Shaping a minibinder against a CENP-V/GFA domain protein

A phenylalanine sits in a surface loop of the target, a CENP-V/GFA domain-containing protein from Onygenales, offering its aromatic ring to a helical minibinder of 92 residues. Nothing here is tested at the bench: the structures and all effects on binding are a model's predictions.

Target sequence: MSTSTSVLTGGCACSHIRYSSTALPSHLTHCFCIECRKTAGGPFQSYVCFPTAAVTWINEGHEPIYFHASTFARRGFCDKCGSSLVFQMNESPESISLTAGSIDDWDVKWGGSDGDQKEGGQGAAEKEGWDKLIRSSVYYWAREKPSWHKLPNDGVVKYFTDPDIEEQPPGWGGEEEDPWETDKKG

Starting binder: GGSDEEDEKKAQKVHDRLRELMREYGETDDPEKQQELYEEIKAIIKGLTAEVIKKIRKLLQRVPLEELKSDKEHTAQRFVMYMLRVQYKRLQ

Co-folded model of the target and the binder:
């Protein structure tokens, strides 16, 4: 039985909007698509995915403001500081993506600068969850990467668009060229 | 072989229709029209078999960036590819 209800917290830069989750996230995704770049103000946006039911907006009455740029998805942000917080697809309302940068202090939760832990038990379980998340991370939509940004040589799987649905291959390998150029347009 | 050839023809036909709808989505700012296009795309995808979905996704992945004329058309393509993936998984 759960006497512990929250395993992580996060929020916007100004703390106006805060959240907690009873679940660890299932995925860490870095998306280069044009919409993600513009909403992040960077070369890509990073997200972690949760069951919607696991996420609670702690400050009652201070929830994200939503931008519906398309009929496919909504994006939530803090109207006080501009922090991007939420991406959610209309077809998958049971899942919610929160910006990875909005999670409170990843490094401190995972053992600080030297991996030290103040307490045992709880910190160790959270660290294993985060380690698993990082190992399974992926870059999507590298096709739309801005020309001023080099793909990281970080060992993370990179997809030109999104993953193949039959297999989980290592992906496109991180090269700058369009992988379909070898087919030569007929 | 023969069923694969039929799937390829079906995939090309549906791919062409989806591309047309995505272009229309990119050409309008009318929310009611955008909603109609979204619902038509959704209906098309829900009627597809897993084999046809796989073939359509490969065709869409090969569409050159310069053929997507607007940010809205880029958005439509990304979500169509996502919806195809979701439908494929439902059929498994």
């Amino acid at each position: 039985m759960s006497t512990s209800t929250s395993v992580l917290t996060g929020g916007c830069a100004c703390s106006h909007i805060r959240y907690s989750s009873t679940a660890l996230p299932s995925h860490l995704t870095h998306c280069f698509c044009i919409e993600c770049r513009k909403t992040a103000g960077g070369p890509f946006q990073s997200y972690v995915c949760f069951p919607t039911a696991a996420v609670t907006w702690i400050n009652e009455g201070h929830e994200p403001i939503y931008f519906h740029a398309s009929t496919f998805a909504r994006r939530g942000f803090c109207d006080k500081c501009g922090s991007s917080l939420v991406f959610q697809m209309n077809e998958s309302p049971e899942s919610i993506s929160l910006t990875a940068g909005s999670i409170d202090d990843w490094d401190v939760k995972w053992g600080g600068s030297d991996g030290d832990q103040k307490e045992g038990g709880q910190g160790a379980a959270e660290k294993e969850g985060w380690d698993k998340l990082i190992r399974s991370s992926v870059y999507y939509w590298a096709r739309e990467k801005p020309s001023w940004h080099k793909l990281p040589n970080d060992g993370v799987v990179k997809y030109f668009t999104d993953p193949d649905i039959e297999e989980q291959p290592p992906g496109w390998g991180g090269e700058e060229e369009d992988p379909w150029e070898t087919d030569k347009k007929g | 072989g023969g069923s694969d050839e039929e799937d390829e023809k079906k995939a090309q036909k549906v791919h062409d229709r989806l591309r047309e709808l995505m272009r229309e989505y990119g050409e309008t700012d009318d929310p009611e029209k955008q909603q109609e296009l979204y619902e038509e795309i959704k209906a098309i995808i829900k009627g597809l078999t897993a084999e046809v979905i796989k073939k359509i996704r490969k065709l869409l992945q090969r569409v050159p960036l310069e053929e997507l004329k607007s940010d809205k058309e880029h958005t439509a393509q990304r979500f169509v590819m996502y919806m195809l993936r979701v439908q494929y998984k439902r059929l498994q």

That phenylalanine is the target's Phe72. With target strand residues Phe87 and Met89 it forms a nonpolar patch, flanked by Thr71 and Glu91. The site also takes in target Trp141, Glu35, Glu144 and an acidic loop around Asp162. The binder approaches mainly with helices 3 and 4. Each trial mutates the working design, the best binder so far, and is compared with it.

Trial 1 makes p.Tyr88Asn in helix 4. Next to the working design, this variant is predicted to bind better. The tyrosine rests against target Ile165, whereas asparagine has no lasting contact, so the local change does not explain the gain. Binder Arg57, Lys58 and Gln61 make new contacts along the acidic loop, which may settle better without the ring nearby. The mutation is kept.

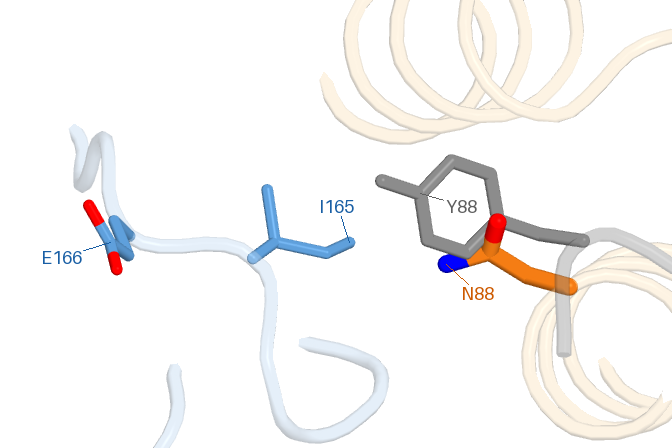
Binder p.Tyr88Asn near target Ile165 and Glu166, with the old side chain gray, the new one orange and target residues blue. These views use one predicted model apiece and draw its polar contacts as dashes; some don't hold up in repeat predictions, and the text doesn't count them.

Trial 2 makes p.Arg57Glu in helix 3, and the predicted effect on binding is strongly negative. The arginine forms a salt bridge with target Asp162, hydrogen-bonds to the Pro163 backbone and lies against Ile165. With glutamate, the binder cannot be placed reliably. A carboxylate probably fails because it cannot donate that hydrogen bond and is repelled by the acidic loop. Arg57 stays.

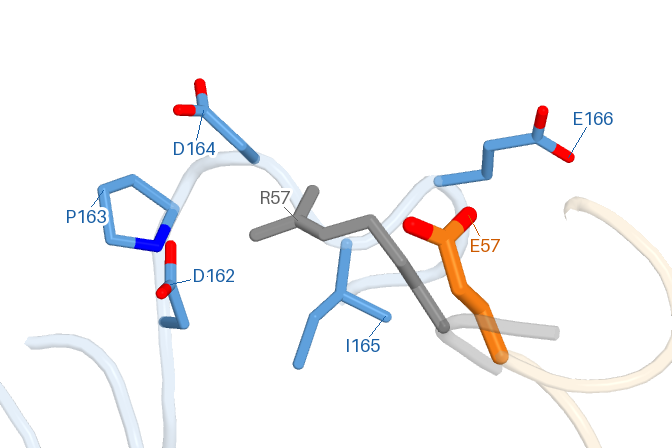
Binder p.Arg57Glu beside target residues Asp162 through Glu166.

Trial 3 makes p.Met81Tyr in helix 4, and predicted binding moves downward. Methionine touches target Trp141, Thr161 and Asp162. Tyrosine keeps the first two but loses Asp162, while binder Arg57 and Gln61 also give up some packing on that loop. A flexible chain may fit this space better than a rigid ring. Met81 stays.

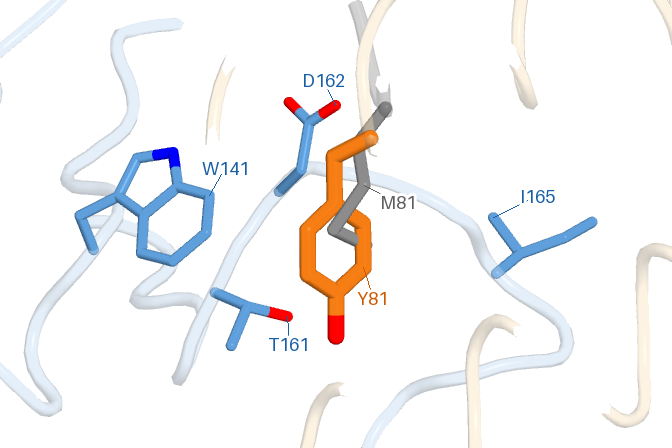
Binder p.Met81Tyr among target Trp141, Thr161, Asp162 and Ile165.

In trial 4, p.Arg78Gln in helix 4 greatly weakens predicted binding. Arginine lies along target Cys33 and Trp141 and forms salt bridges with Glu35 and Glu144. The glutamine variant has no dependable bound arrangement. Shorter and uncharged, glutamine presumably cannot tie the two acids together. It is discarded.

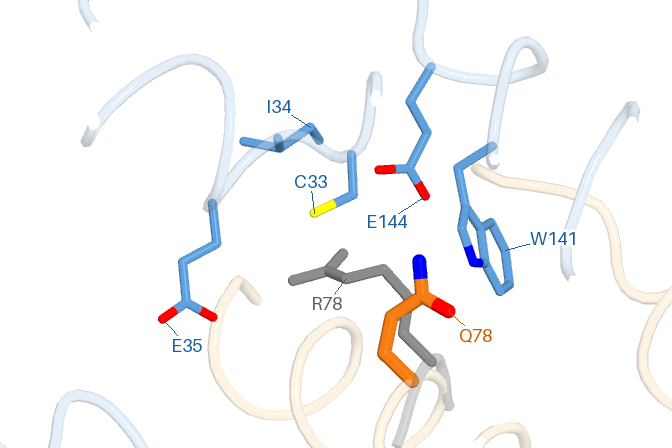
Binder p.Arg78Gln, laid onto the earlier design's pose, near target Cys33, Glu35, Trp141 and Glu144.

Trial 5 combines p.Gln61Tyr in helix 3 with p.Asp71Phe and p.Arg78Tyr in helix 4, and predicted binding drops. Binder Tyr61 reaches target Gln168 and Arg143 but lacks the glutamine's hydrogen bonds to Thr161 and the Glu167 backbone. Binder Phe71 trades a salt bridge with target Lys38 for packing. Binder Tyr78 still meets target Cys33 and Trp141 and hydrogen-bonds to Glu144, but forms no salt bridges. Aromatic bulk may be a poor substitute for these polar pairings, though no single mutation can be blamed. None is kept.

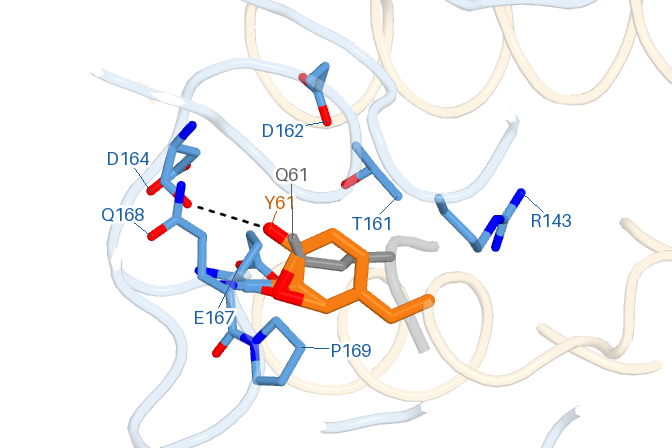
Binder p.Gln61Tyr with target Arg143, Thr161, Glu167 and Gln168.

Trial 6 makes p.Gln61His, and this variant is expected to bind better than the working design. Histidine preserves the glutamine's hydrogen bonds to target Thr161 and the Glu167 backbone, along with packing on Phe160, Thr161 and Ile165, and adds packing on Glu167. Its compact polar ring seems to supply surface without sacrificing hydrogen bonds. His61 is carried forward.

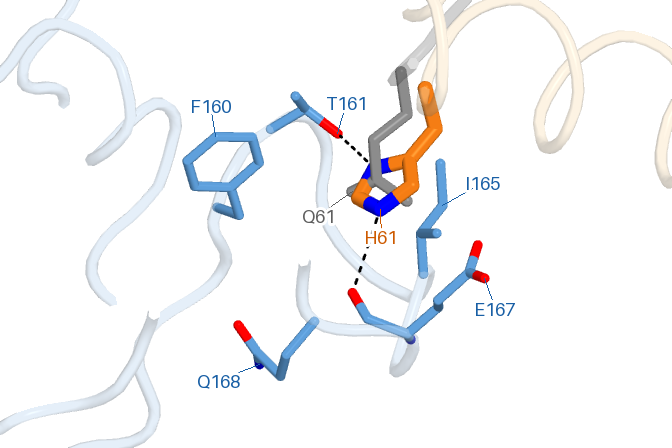
Binder p.Gln61His among target Phe160, Thr161, Ile165 and Glu167.

Trial 7 combines p.Tyr38Lys and p.Lys42Asn in helix 2 with p.Tyr82Glu in helix 4, and the computed effect on binding is strongly negative. Binder position 38 lets go of target Thr71 and Phe72, and position 42 loses its salt bridge with Glu91. Binder position 82 leaves target Met89 and puts a negative charge near Asp162. Lost packing, lost attraction and new repulsion could each contribute. All are discarded.

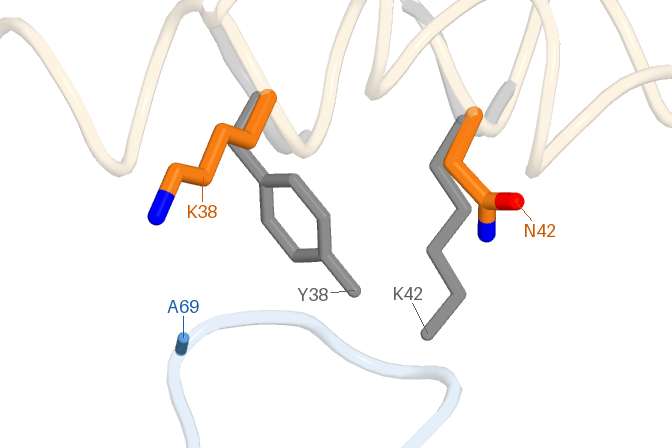
Binder p.Tyr38Lys and p.Lys42Asn near target Ala69, with the old binder laid onto the new pose.

Trial 8 makes p.Arg85Gly in helix 4, and predicted binding turns sharply downward. The arginine pairs with target Asp162 and leans on Pro163. Glycine does neither, and binder Arg57 also loses its packing on Asp162. The acidic loop appears to need both arginines, although glycine may also destabilize the helix. Arg85 stays.

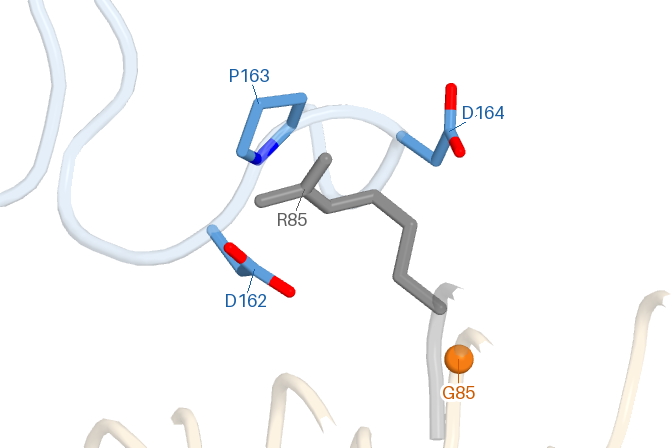
Binder p.Arg85Gly beside target Asp162, Pro163 and Asp164.

In trial 9, p.Gln34Glu in helix 2, with p.Tyr82Met and p.Gln87Tyr in helix 4, improves predicted binding. Binder position 34 only grazes target Thr71, before and after. Binder Met82 keeps the tyrosine's contact with target Met89 and adds Phe87, as suits a flexible nonpolar chain. Binder Tyr87 packs against target Glu91 and hydrogen-bonds to it, where glutamine had no stable partner. The credit cannot be divided, and all three enter the working design.

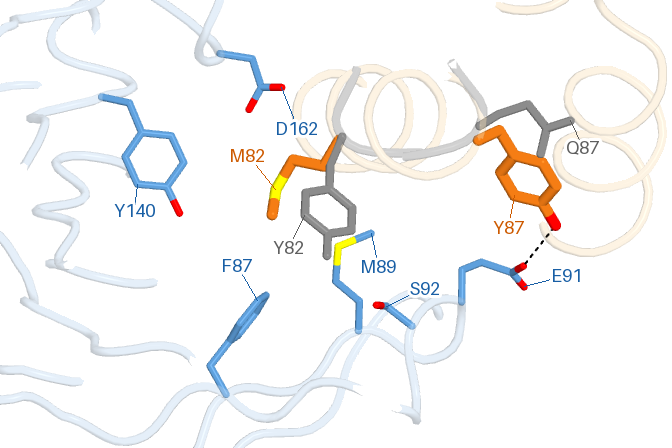
Binder p.Tyr82Met and p.Gln87Tyr with target Phe87, Met89 and Glu91.

Given p.Tyr25Phe in helix 1 and p.Arg78Lys and p.Met81Lys in helix 4, predicted binding falls in trial 10. Without a hydroxyl, binder Phe25 keeps target Phe72 but loses the hydrogen bonds to Thr71. Binder Lys78 retains packing on target Cys33 and Trp141, yet bridges neither glutamate and sits near the like-charged target Arg75. Binder Lys81 gains a salt bridge to target Asp162 and a hydrogen bond to Thr161, apparently too little to compensate. Positive charge alone may not replace arginine's broad, forked tip at position 78, but the mutations are not separated. None is kept.

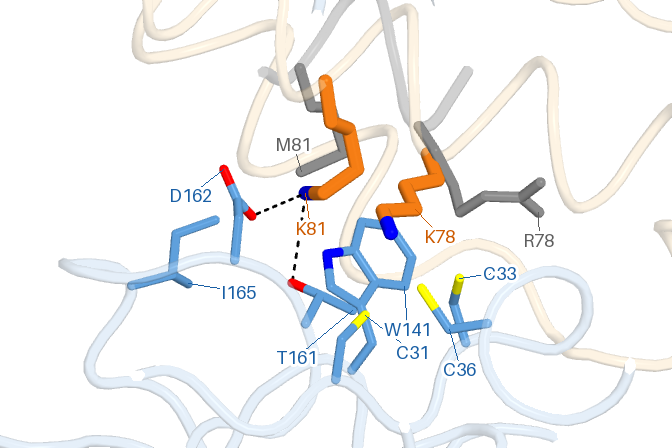
Binder p.Arg78Lys and p.Met81Lys near target Cys33, Trp141, Thr161 and Asp162.

Trial 11 combines p.Tyr38Phe in helix 2 with p.Phe79Leu and p.Arg90Ser in helix 4, and the variant is predicted to bind worse than the working design. Binder Phe38 keeps its packing but cannot hydrogen-bond to target Glu91. Binder Leu79 touches only target Phe72, where phenylalanine also reaches Ala73, Phe87 and Met89. Binder Ser90 loses the arginine's salt bridge to target Glu94 and hydrogen bond to the Glu91 backbone. Which loss matters is unresolved, and the set is dropped.

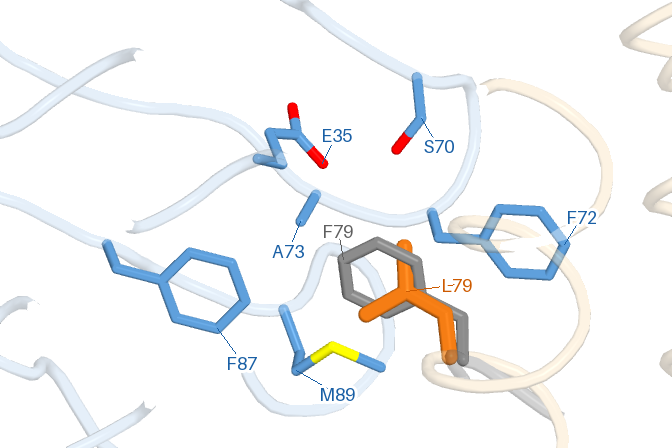
Binder p.Phe79Leu among target Phe72, Ala73, Phe87 and Met89.

Trial 12 makes p.Val86Ile in helix 4, and the predicted effect on binding is about neutral. Valine just brushes target Met89 and Glu91, while the longer isoleucine packs against Met89. One extra carbon at this margin seems to add little. Val86 stays.

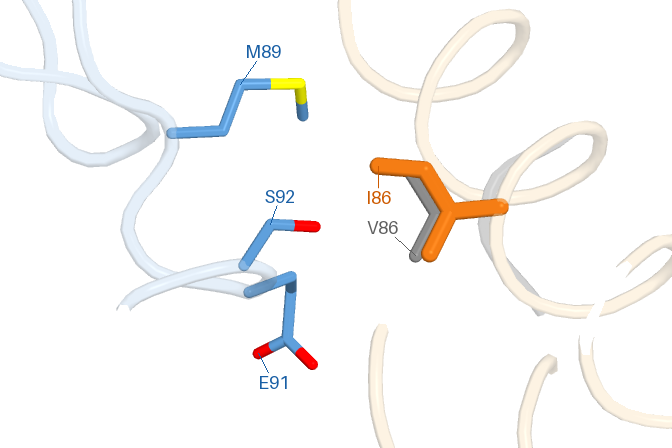
Binder p.Val86Ile beside target Met89, Glu91 and Ser92.

Trial 13 combines p.Gln77His, p.Phe79Gly and p.Met82Tyr in helix 4, and predicted binding shows no clear direction. Binder His77 keeps the hydrogen bond to target Arg143 and adds packing on Trp141. Binder Gly79 all but abandons the nonpolar patch, and Tyr82 exchanges contact with target Phe87 for a hydrogen bond to Ser92. Gains, including new contacts from binder Thr75 to target Glu35, may offset the losses. Binder Phe79 therefore cannot be called essential, however well placed it looks. The working design is unchanged.

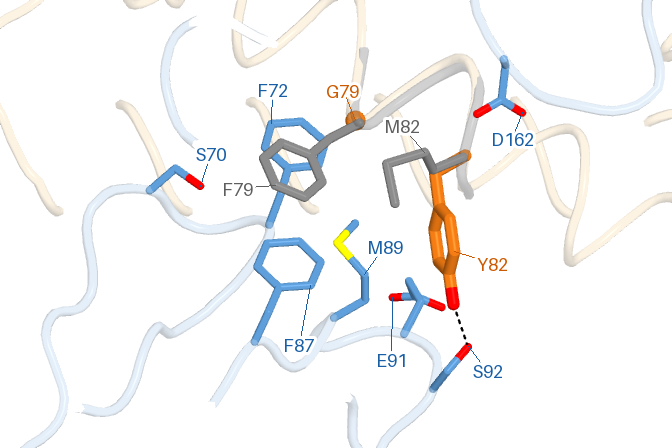
Binder p.Met82Tyr and p.Phe79Gly with target Phe72, Phe87, Met89 and Ser92.

In trial 14, p.Arg62Phe in helix 3 has little effect on predicted binding. Arginine's salt bridge to target Glu167 gives way to ring packing on Glu167 and Pro169. Binder Lys58 now pairs with Glu167, which may cover the loss. Arg62 stays.

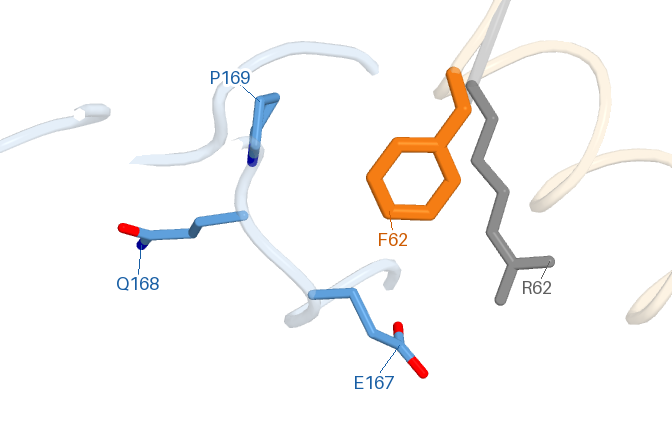
Binder p.Arg62Phe beside target Glu167, Gln168 and Pro169.

With p.Tyr87Arg in helix 4, predicted binding stays roughly level in trial 15. Tyrosine's packing and hydrogen bond with target Glu91 disappear, and arginine finds no regular partner despite its opposite charge. Those tyrosine contacts thus seem dispensable, which hints that the gain in trial 9 owes more to the other mutations. Tyr87 stays.

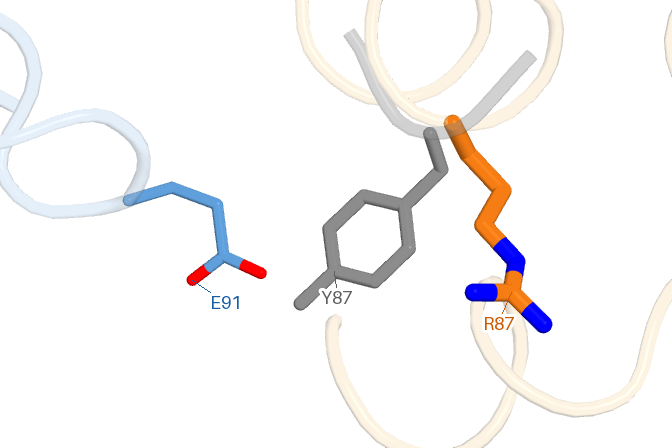
Binder p.Tyr87Arg near target Glu91.

The best design overall comes from trial 9 and carries p.Gln34Glu, p.Gln61His, p.Tyr82Met, p.Gln87Tyr and p.Tyr88Asn. It is predicted to bind far better than the starting binder, with a confidently modelled interface.

Final binder: GGSDEEDEKKAQKVHDRLRELMREYGETDDPEKEQELYEEIKAIIKGLTAEVIKKIRKLLHRVPLEELKSDKEHTAQRFVMMMLRVYNKRLQ

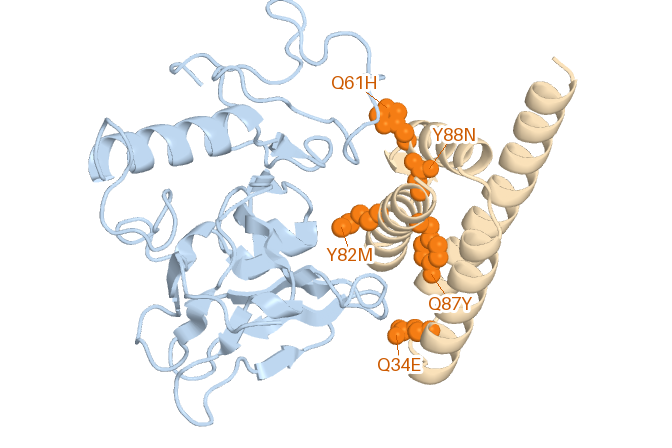
The final complex, with the target pale blue, the binder pale orange and side chains that differ from the start as orange spheres.

The predictions favor, above all, arginines facing the target's acids: binder Arg57 and Arg85 at target Asp162, and binder Arg78 at target Glu35 and Glu144. Along the acidic loop they also favor a compact hydrogen-bonding ring at binder position 61, flexible methionine at 81 and asparagine over tyrosine at 88.

Around target Phe72, the evidence comes from combined mutations and is less certain. It leans toward tyrosines at binder positions 25 and 38, whose hydroxyls reach target Thr71 and Glu91, with binder Lys42 and Arg90 pairing with nearby acids and a nonpolar chain at 82. Binder positions 62, 86 and 87 tolerate the replacements tried, and the needs of 79 remain unsettled. The predictions argue against placing acids near target Asp162, removing any of the three central arginines, or trading well-matched polar contacts for bulk alone.